Designing a nanobody against a DUF2283 domain-containing protein

The most distinctive residue of this site is a glutamate in a loop at its edge, close to an aspartate on the neighbouring strand. Together they form an acidic corner that invites a positively charged partner. The target is a DUF2283 domain-containing protein, and the binder is a nanobody.

Target sequence: MKVIYDSETDTLTVVFTDTPVAESDEDKPGVILDYDAAGNLVSLEILDASRRVGLPHGIEYQVIPSGVSL

Starting binder sequence: QVKLEESGGGLVQAGGSLRLSCAASGRLDDFRASGWFRQTPGKERELVAAIYWKIDISHYADSVKGRFTISRDNAKSTVYLQMNSLKPEDTAVYYCAAARPLGEDKYWGPGTQVTVSS

A model of the two together, with the target as the first chain:
Amino acid sequence: MKVIYDSETDTLTVVFTDTPVAESDEDKPGVILDYDAAGNLVSLEILDASRRVGLPHGIEYQVIPSGVSL
Amino acid sequence: QVKLEESGGGLVQAGGSLRLSCAASGRLDDFRASGWFRQTPGKERELVAAIYWKIDISHYADSVKGRFTISRDNAKSTVYLQMNSLKPEDTAVYYCAAARPLGEDKYWGPGTQVTVSS
């Protein structure tokens, strides 16, 4: 899984798989969802990302595993 | 290697129209999207409109929606921006851009000035 922010275009991309994109939809303005031929989500792309999702400091990634106490 | 060149900029009165063109000197076969960005001195470059080469999606900034139309001609490797109902706030240098998937290899034109007088 890759998270890519391009500051030149203010575009945030999250890539879930490397499968070729077969179809895309703009479900909300500036949010593009990419699907493979089987209909699985491949990636998403957010345009004007600094205005839409607030990119102030970074990304927190948490995995909450079953049966593991933190 | 792709080279982009804008044309069609100039001076226009408020309420007027201009059509910008962005011609590519190379192939765009595997590009994801092309777009228009604009910048005024002292401000960050902002997205105006984007169009996707292989899917039927066009996106517009809220400030231009309903007034600007982006289109493409795949045979000519050219992207257009039709700008109607122009306002003084639209005055900027307009840059054409094209990008491969995942933001790999981005190309920018040198920019064309659009000036809207009141």

That glutamate is Glu8 of the target, and its acidic neighbour is Asp6. More acids, Asp25, Glu26, Asp34 and Glu45, are spread over the strands, with greasy residues such as Ile4, Val15, Ile32 and Leu47 among them. In the starting model, the binder's Lys106 forms salt bridges with Asp6 and Glu8, and its Arg32 does the same with Asp34 and Glu45. Binder residues 52 to 59, in CDR2, lie along the strands around Glu26 and Ile32. Every structure and every outcome below is computed by a prediction model, and none has been tested in the laboratory.

1. The binder is changed by P101F, L102G and E104A, all in CDR3. In the baseline, Pro101 and Glu104 have no steady contact with the target, while Leu102 packs against the target's Val15. What follows for predicted binding is a plain enhancement, and this variant becomes the baseline. The whole pose shifts. Phe101 now packs against Val21 and Asp34, Gly102 makes a hydrogen bond from its backbone to Lys2, and Ala104 sits against Ile4. Arg32 gives up its salt bridge with Asp34, and the binder's Arg45 gains one with Glu8. A likely reason is that a large aromatic ring buries more surface beside Val21 than proline can, but the three mutations are not separated here.

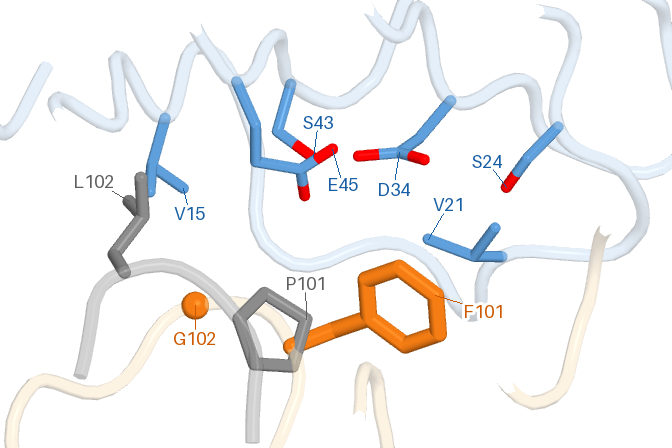
Close-up of P101F and L102G, with the old side chains in gray, the new ones in orange and the target's Val15, Val21, Ser24, Asp34, Ser43 and Glu45 in blue. Dashes in these pictures mark polar contacts in a single prediction; a bond that most other predictions lack is treated as absent in the text.

2. The next variant carries F101V and G102L. Phe101 packs against the target's Val21 and Asp34, and Gly102 holds Lys2 through its backbone. Predicted affinity shows a large loss, so the baseline stays. The model finds no reliable pose for this pair, which leaves no new contacts to read. Valine is much smaller than phenylalanine and may fill the space near Val21 poorly, though the leucine beside it could matter just as much.

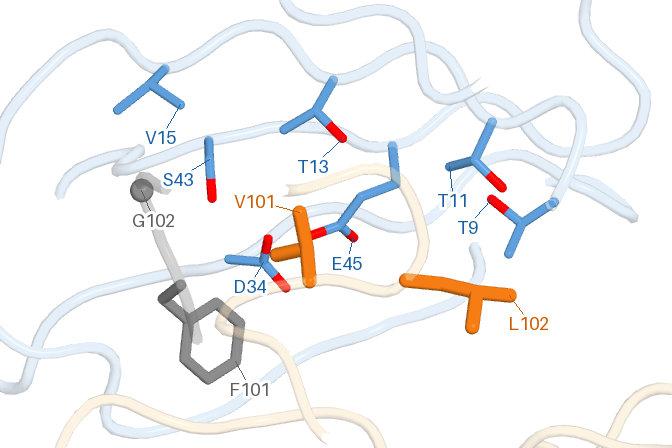
Close-up of F101V and G102L, with the target's Thr9, Thr11, Thr13, Val15, Asp34, Ser43 and Glu45.

3. This variant combines A33T in CDR1, K54L in CDR2 and F101Y in CDR3. Ala33 has no steady contact with the target. Lys54 reaches the backbone of Val21 with a side-chain hydrogen bond, and Phe101 covers Val21 and Asp34. The variant shows poorer predicted binding, by a plain margin, and is not carried forward. Again the model settles on no trustworthy pose. Tyrosine keeps the ring but adds a polar hydroxyl, which may suit a partly greasy spot less well. With three mutations made together, that remains a guess.

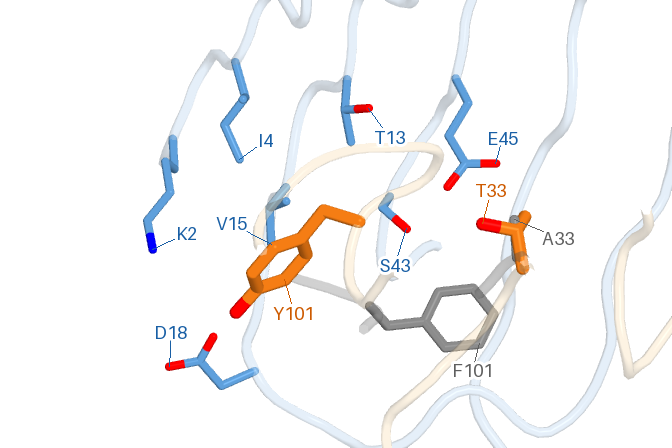
Close-up of A33T and F101Y, with the target's Lys2, Ile4, Thr13, Val15, Asp18, Ser43 and Glu45.

4. A single mutation comes next, I55V in CDR2. Ile55 packs against Ser24, Asp25 and Glu26 on the target. The predicted interaction between the target and the I55V variant is essentially unaffected, and the baseline stays as it was. Val55 keeps Ser24 and Asp25 and exchanges Glu26 for Ile32. The two side chains are both greasy and differ by one carbon, so a near tie is unsurprising.

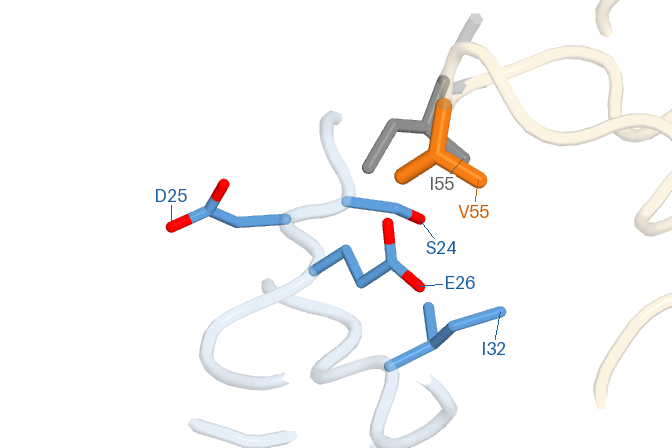
Close-up of I55V, with the target's Ser24, Asp25, Glu26 and Ile32.

5. The binder is changed by H59Q, near the end of CDR2. Since the pose shifted, His59 makes only marginal contact with the target's Asp48. What follows for predicted binding is a plain enhancement, and Gln59 enters the baseline. The glutamine packs against the target's Leu47, and the binder's Tyr52 now reaches that leucine too. Because this mutation stands alone, the gain belongs to it. The added contact with Leu47 is the likeliest reason.

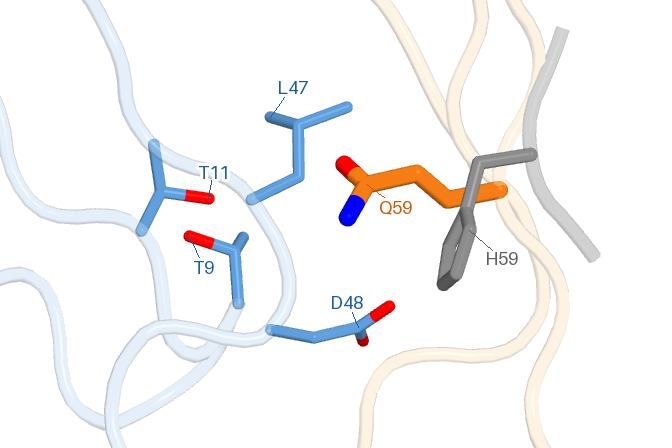
Close-up of H59Q, with the target's Thr9, Thr11, Leu47 and Asp48.

6. Two CDR2 residues change together in I57K and Q59E. Ile57 packs against Glu26 and Ile32, and Gln59 against Leu47. Predicted affinity is at parity, so the baseline is kept. Lys57 gains a salt bridge with Glu26 and leans on Leu47, but it gives up Ile32, while Glu59 hardly meets Leu47 any more. Ile55 also moves, from Asp25 and Glu26 to Ile32. The new charge pairing may simply pay for the lost greasy contact, leaving little net change.

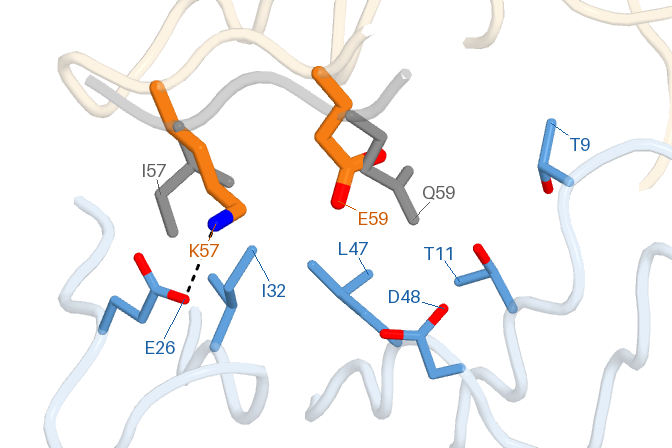
Close-up of I57K and Q59E, with the target's Thr9, Thr11, Glu26, Ile32, Leu47 and Asp48.

7. This variant carries A104W and K106R in CDR3. Ala104 is a small residue resting on Ile4, and Lys106 forms the salt bridges with Asp6 and Glu8. The A104W/K106R variant shows far poorer predicted binding and is set aside. No dependable pose emerges. Arginine keeps the positive charge, so the bulk of tryptophan in the place of a small alanine is the more obvious suspect, but the pair is never split.

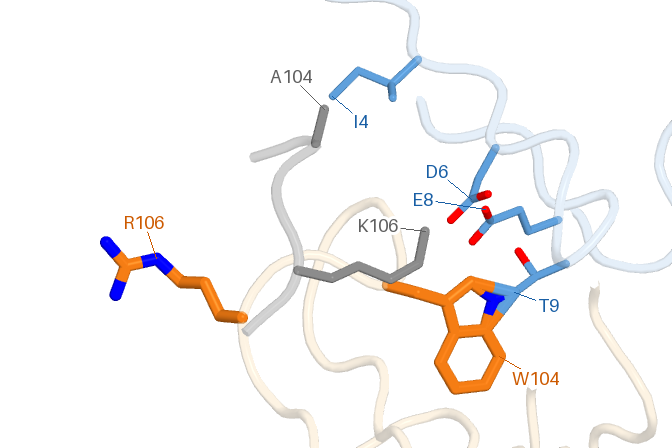
Close-up of A104W and K106R, with the target's Ile4, Asp6, Glu8 and Thr9.

8. Three mutations arrive together: Q59E, F101L and K106T. Gln59 packs against Leu47, Phe101 against Val21 and Asp34, and Lys106 pairs with Asp6 and Glu8. The predicted interaction between the target and this variant suffers badly, and the baseline stands. The model gives no pose worth interpreting. Threonine has no charge to offer the two acids, which may account for part of the drop, while the swap of phenylalanine for leucine could account for another.

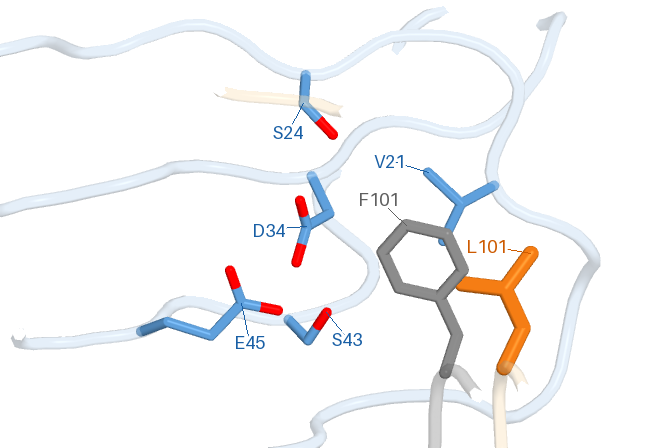
Close-up of F101L, with the target's Val21, Ser24, Asp34, Ser43 and Glu45.

9. The binder is changed by I55Y and F101D. Ile55 lies against Ser24, Asp25 and Glu26, and Phe101 against Val21 and Asp34. What follows for predicted binding is a large impairment, and neither mutation is kept. Once more there is no reliable pose. Aspartate at 101 would place a negative charge where the phenylalanine meets the target's own Asp34, and like charges repel. The share owed to Tyr55 is unknown.

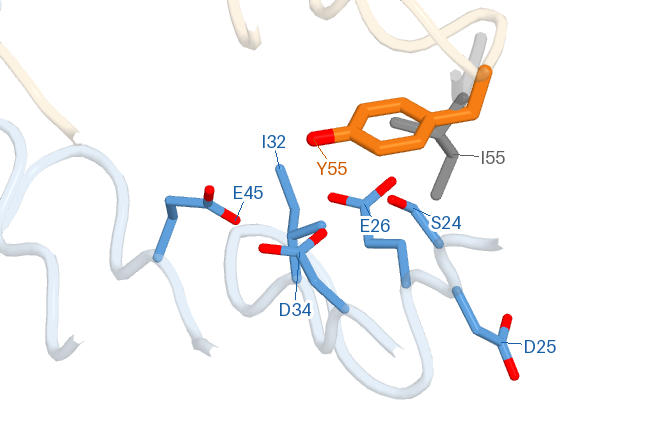
Close-up of I55Y, with the target's Ser24, Asp25, Glu26, Ile32, Asp34 and Glu45.

10. K106H is made alone. Lys106 is the residue that forms salt bridges with both Asp6 and Glu8. For this variant, predicted affinity shows a large loss, and the lysine stays. His106 still makes a hydrogen bond to Asp6 and packs against Glu8, but both salt bridges are gone, and the binder's Leu47 lets go of Thr9. Histidine is mostly uncharged at neutral pH, so it probably answers this acidic corner more weakly than lysine does.

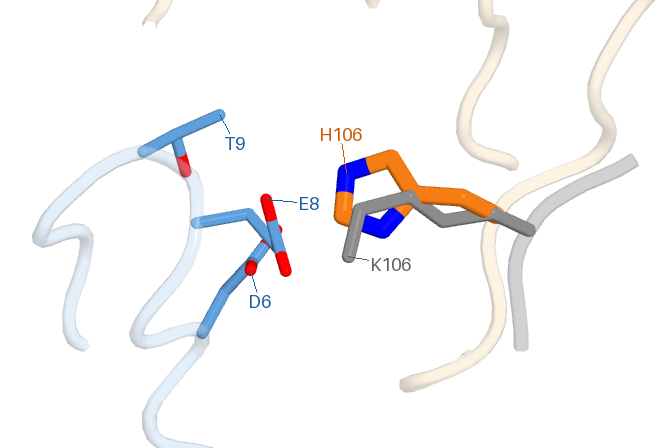
Close-up of K106H, with the target's Asp6, Glu8 and Thr9.

11. This variant joins R32N in CDR1 to F101V and G102A in CDR3. Arg32 packs against Glu45, Phe101 against Val21 and Asp34, and Gly102 bonds to Lys2 through its backbone. The variant shows far poorer predicted binding, and the baseline is unchanged. Asn32 makes hydrogen bonds to Ser24 and Asp34 and packs against Val21, and Ala102 bonds through its backbone to Thr13 and Glu45 in place of Lys2. Val101 only grazes its surroundings. New polar contacts evidently do not rescue the variant, and the loss of the large ring is a plausible part of the cause.

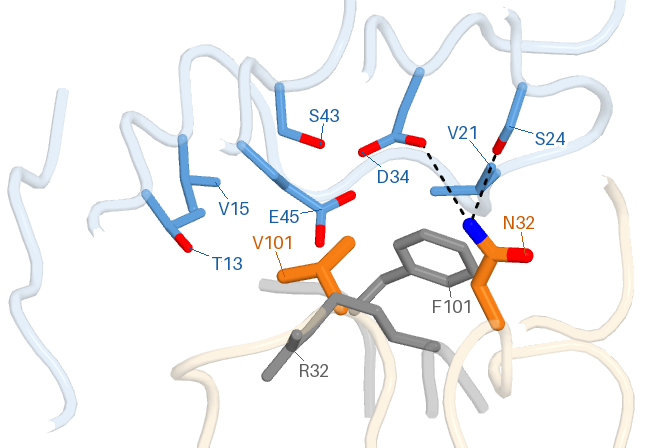
Close-up of R32N and F101V, with the target's Thr13, Val15, Val21, Ser24, Asp34, Ser43 and Glu45.

12. Y52K changes one CDR2 residue. Tyr52 packs against the target's Ile32 and Leu47. The predicted interaction with the Y52K variant is about as good as before, and the tyrosine remains in the baseline. Lys52 keeps Ile32 and gains a salt bridge with Glu45, but loses Leu47. Gln59 also picks up a side-chain hydrogen bond to the backbone of Thr9. A charge pairing gained and a greasy contact lost seem to balance.

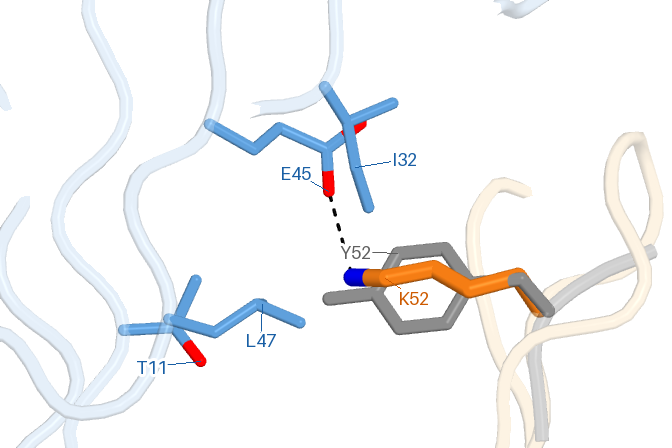
Close-up of Y52K, with the target's Thr11, Ile32, Glu45 and Leu47.

13. The binder is changed by K54R, Q59H and A104E. Lys54 packs against Val21, Gln59 against Leu47 and Ala104 against Ile4. What follows for predicted binding is a plain impairment, so all three are dropped. On paper there are gains, because Arg54 makes side-chain hydrogen bonds to the backbones of Val21 and Ala22, and Glu104 forms a salt bridge with Lys2. His59, however, slips back to a marginal touch on Asp48. That lost hold on Leu47 may contribute, though the mutations are not separated.

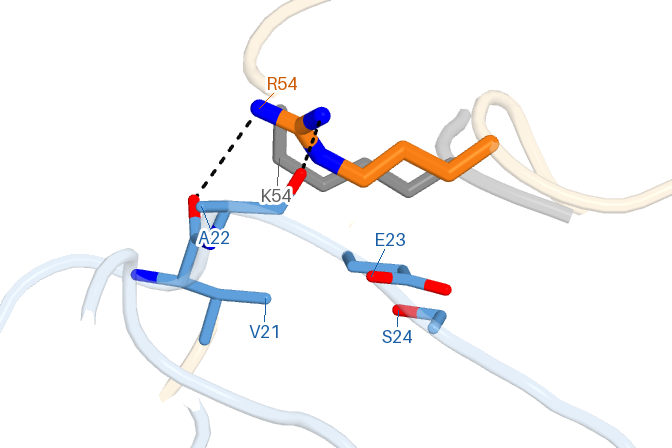
Close-up of K54R, with the target's Val21, Ala22, Glu23 and Ser24.

14. I55V returns, now paired with I57V. Ile55 packs against Ser24, Asp25 and Glu26, and Ile57 against Glu26 and Ile32. For this variant, predicted affinity shows a plain gain, and both valines join the baseline. Val55 keeps all its old partners and adds Ile32, while Val57 holds exactly the two it had. Since I55V alone is neutral in an earlier baseline, the gain depends on I57V or on the two together. The contacts show little beyond the extra touch on Ile32, which may be a better greasy fit.

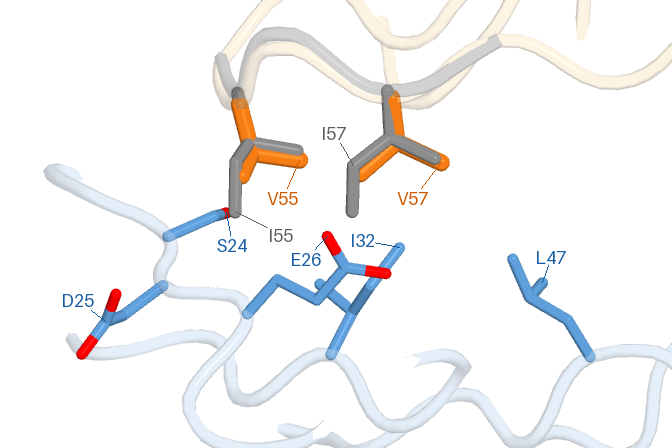
Close-up of I55V and I57V, with the target's Ser24, Asp25, Glu26, Ile32 and Leu47.

15. Two neighbouring glycines change in G102R and G103D. Gly102 bonds to Lys2 through its backbone, and Gly103 only brushes Ile4. The variant shows plainly poorer predicted binding and is not kept. Arg102 retains the backbone bond, packs against Val15 and Asp18, and adds a side-chain hydrogen bond to the backbone of Thr19. Asp103 still only brushes Ile4. The contacts therefore do not explain the drop.

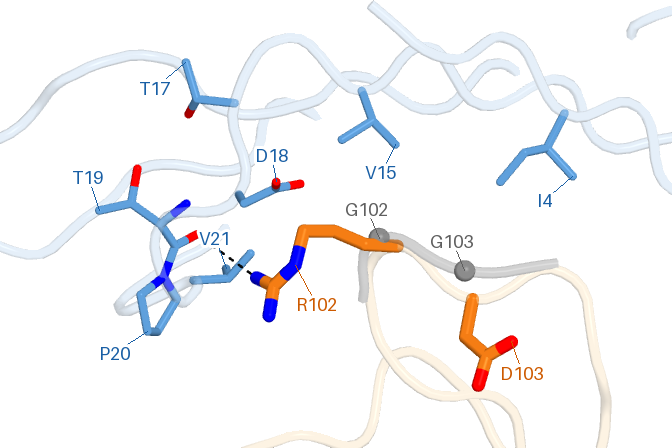
Close-up of G102R and G103D, with the target's Ile4, Val15, Thr17, Asp18, Thr19, Pro20 and Val21.

16. This variant pairs L28T in CDR1 with K54L in CDR2. Leu28 has no steady contact with the target, and Lys54 packs against Val21. The predicted interaction benefits plainly, and both mutations enter the baseline. Thr28 still touches nothing steadily, Leu54 moves over to Glu23, and Tyr52 now also packs against Glu45. A greasy side chain beside a glutamate is not an obvious improvement, so the contacts leave the gain largely unexplained, and neither mutation can claim it alone.

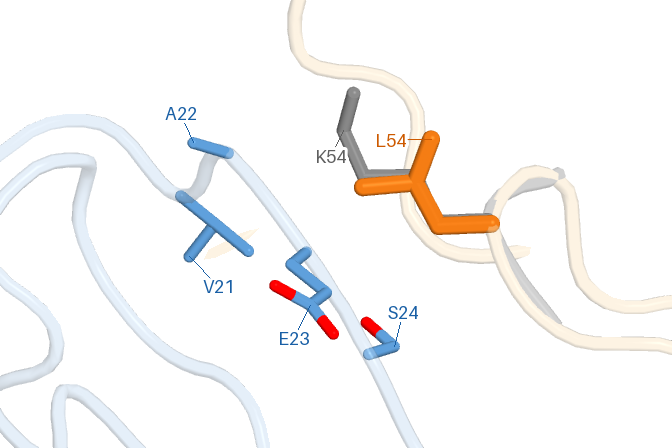
Close-up of K54L, with the target's Val21, Ala22, Glu23 and Ser24.

17. The binder is changed by R32K and L54I. Arg32 packs against Glu45, and Leu54 against Glu23. What follows for predicted binding is a plain impairment, and the baseline holds. Lys32 actually gains a salt bridge with Glu45, and Ile54 touches Ser24 as well as Glu23, but Val55 loses Glu26. That one lost contact hardly seems enough to explain the result.

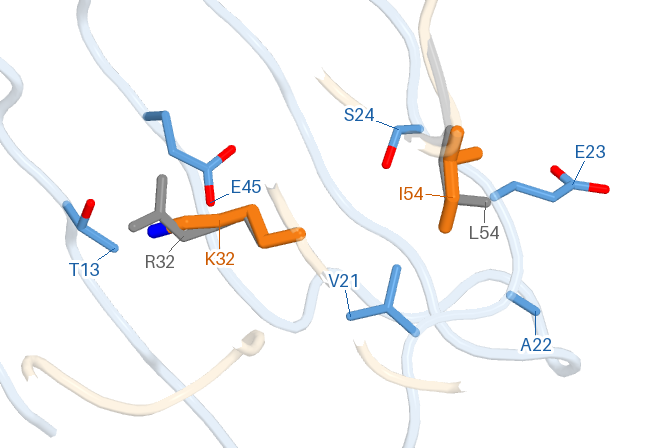
Close-up of R32K and L54I, with the target's Thr13, Val21, Ala22, Glu23, Ser24 and Glu45.

18. F101V is now made by itself. Phe101 packs against Val21 and Asp34. For this variant, predicted affinity shows a large loss, and the phenylalanine stays. Val101 turns to Val15 instead, and although Arg32 regains a salt bridge with Glu45, Gly102 loses its bond to Lys2 and Ala104 its contact with Ile4. With no other mutation present, the loss belongs to this one. The smaller side chain probably cannot hold this part of CDR3 in place.

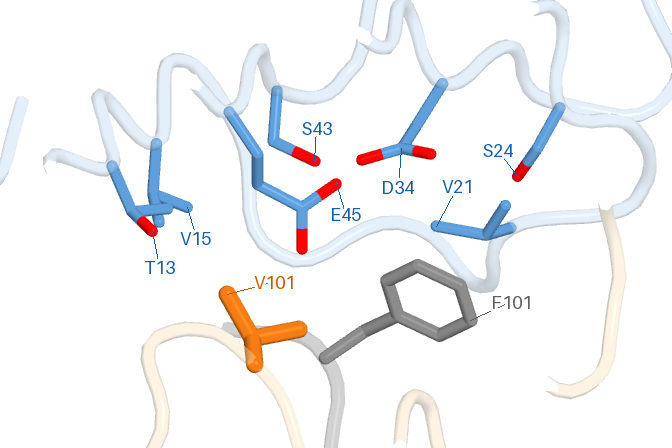
Close-up of F101V, with the target's Thr13, Val15, Val21, Ser24, Asp34, Ser43 and Glu45.

The overall best is therefore the variant that pairs L28T with K54L, built on the earlier gains. It differs from the start by L28T, K54L, I55V, I57V, H59Q, P101F, L102G and E104A. Its predicted binding is far better than the starting design's, and the model is moderately confident in its interface.

Final binder sequence: QVKLEESGGGLVQAGGSLRLSCAASGRTDDFRASGWFRQTPGKERELVAAIYWLVDVSQYADSVKGRFTISRDNAKSTVYLQMNSLKPEDTAVYYCAAARFGGADKYWGPGTQVTVSS

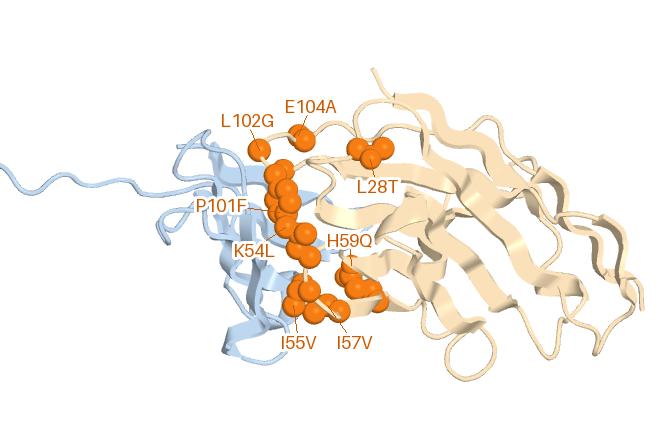
The whole final complex, with the target in pale blue, the binder in pale orange and the side chains that differ from the start as orange spheres.

What does this target want from a binder? The predictions favor two anchors in CDR3. Position 101 wants phenylalanine, large, aromatic and without a polar group, against Val21 and Asp34. Valine alone costs a great deal there, and variants containing tyrosine, leucine or aspartate also fall, though always with other mutations present. Position 106 wants lysine, whose charge answers Asp6 and Glu8. Histidine alone is far worse, while arginine and threonine are tried only in company.

In CDR2, the predictions favor modest greasy side chains at 55 and 57, against the strip from Ser24 to Ile32, with valine at both the best pairing seen. Position 59 favors an uncharged glutamine that can reach Leu47 over histidine. Position 52 tolerates either tyrosine or lysine. Leucine at 54 belongs to the best design, but its own share is unproven.

Between the anchors, small residues serve well, with glycine at 102 and alanine at 104, and every variant that enlarges either one does worse, always alongside other mutations. Arginine at 32 is also best left alone on present evidence. The broader caution is that an added salt bridge or hydrogen bond on this acidic face is no guarantee of a predicted gain, least of all when it comes at the expense of the greasy contacts or the Lys106 pairing.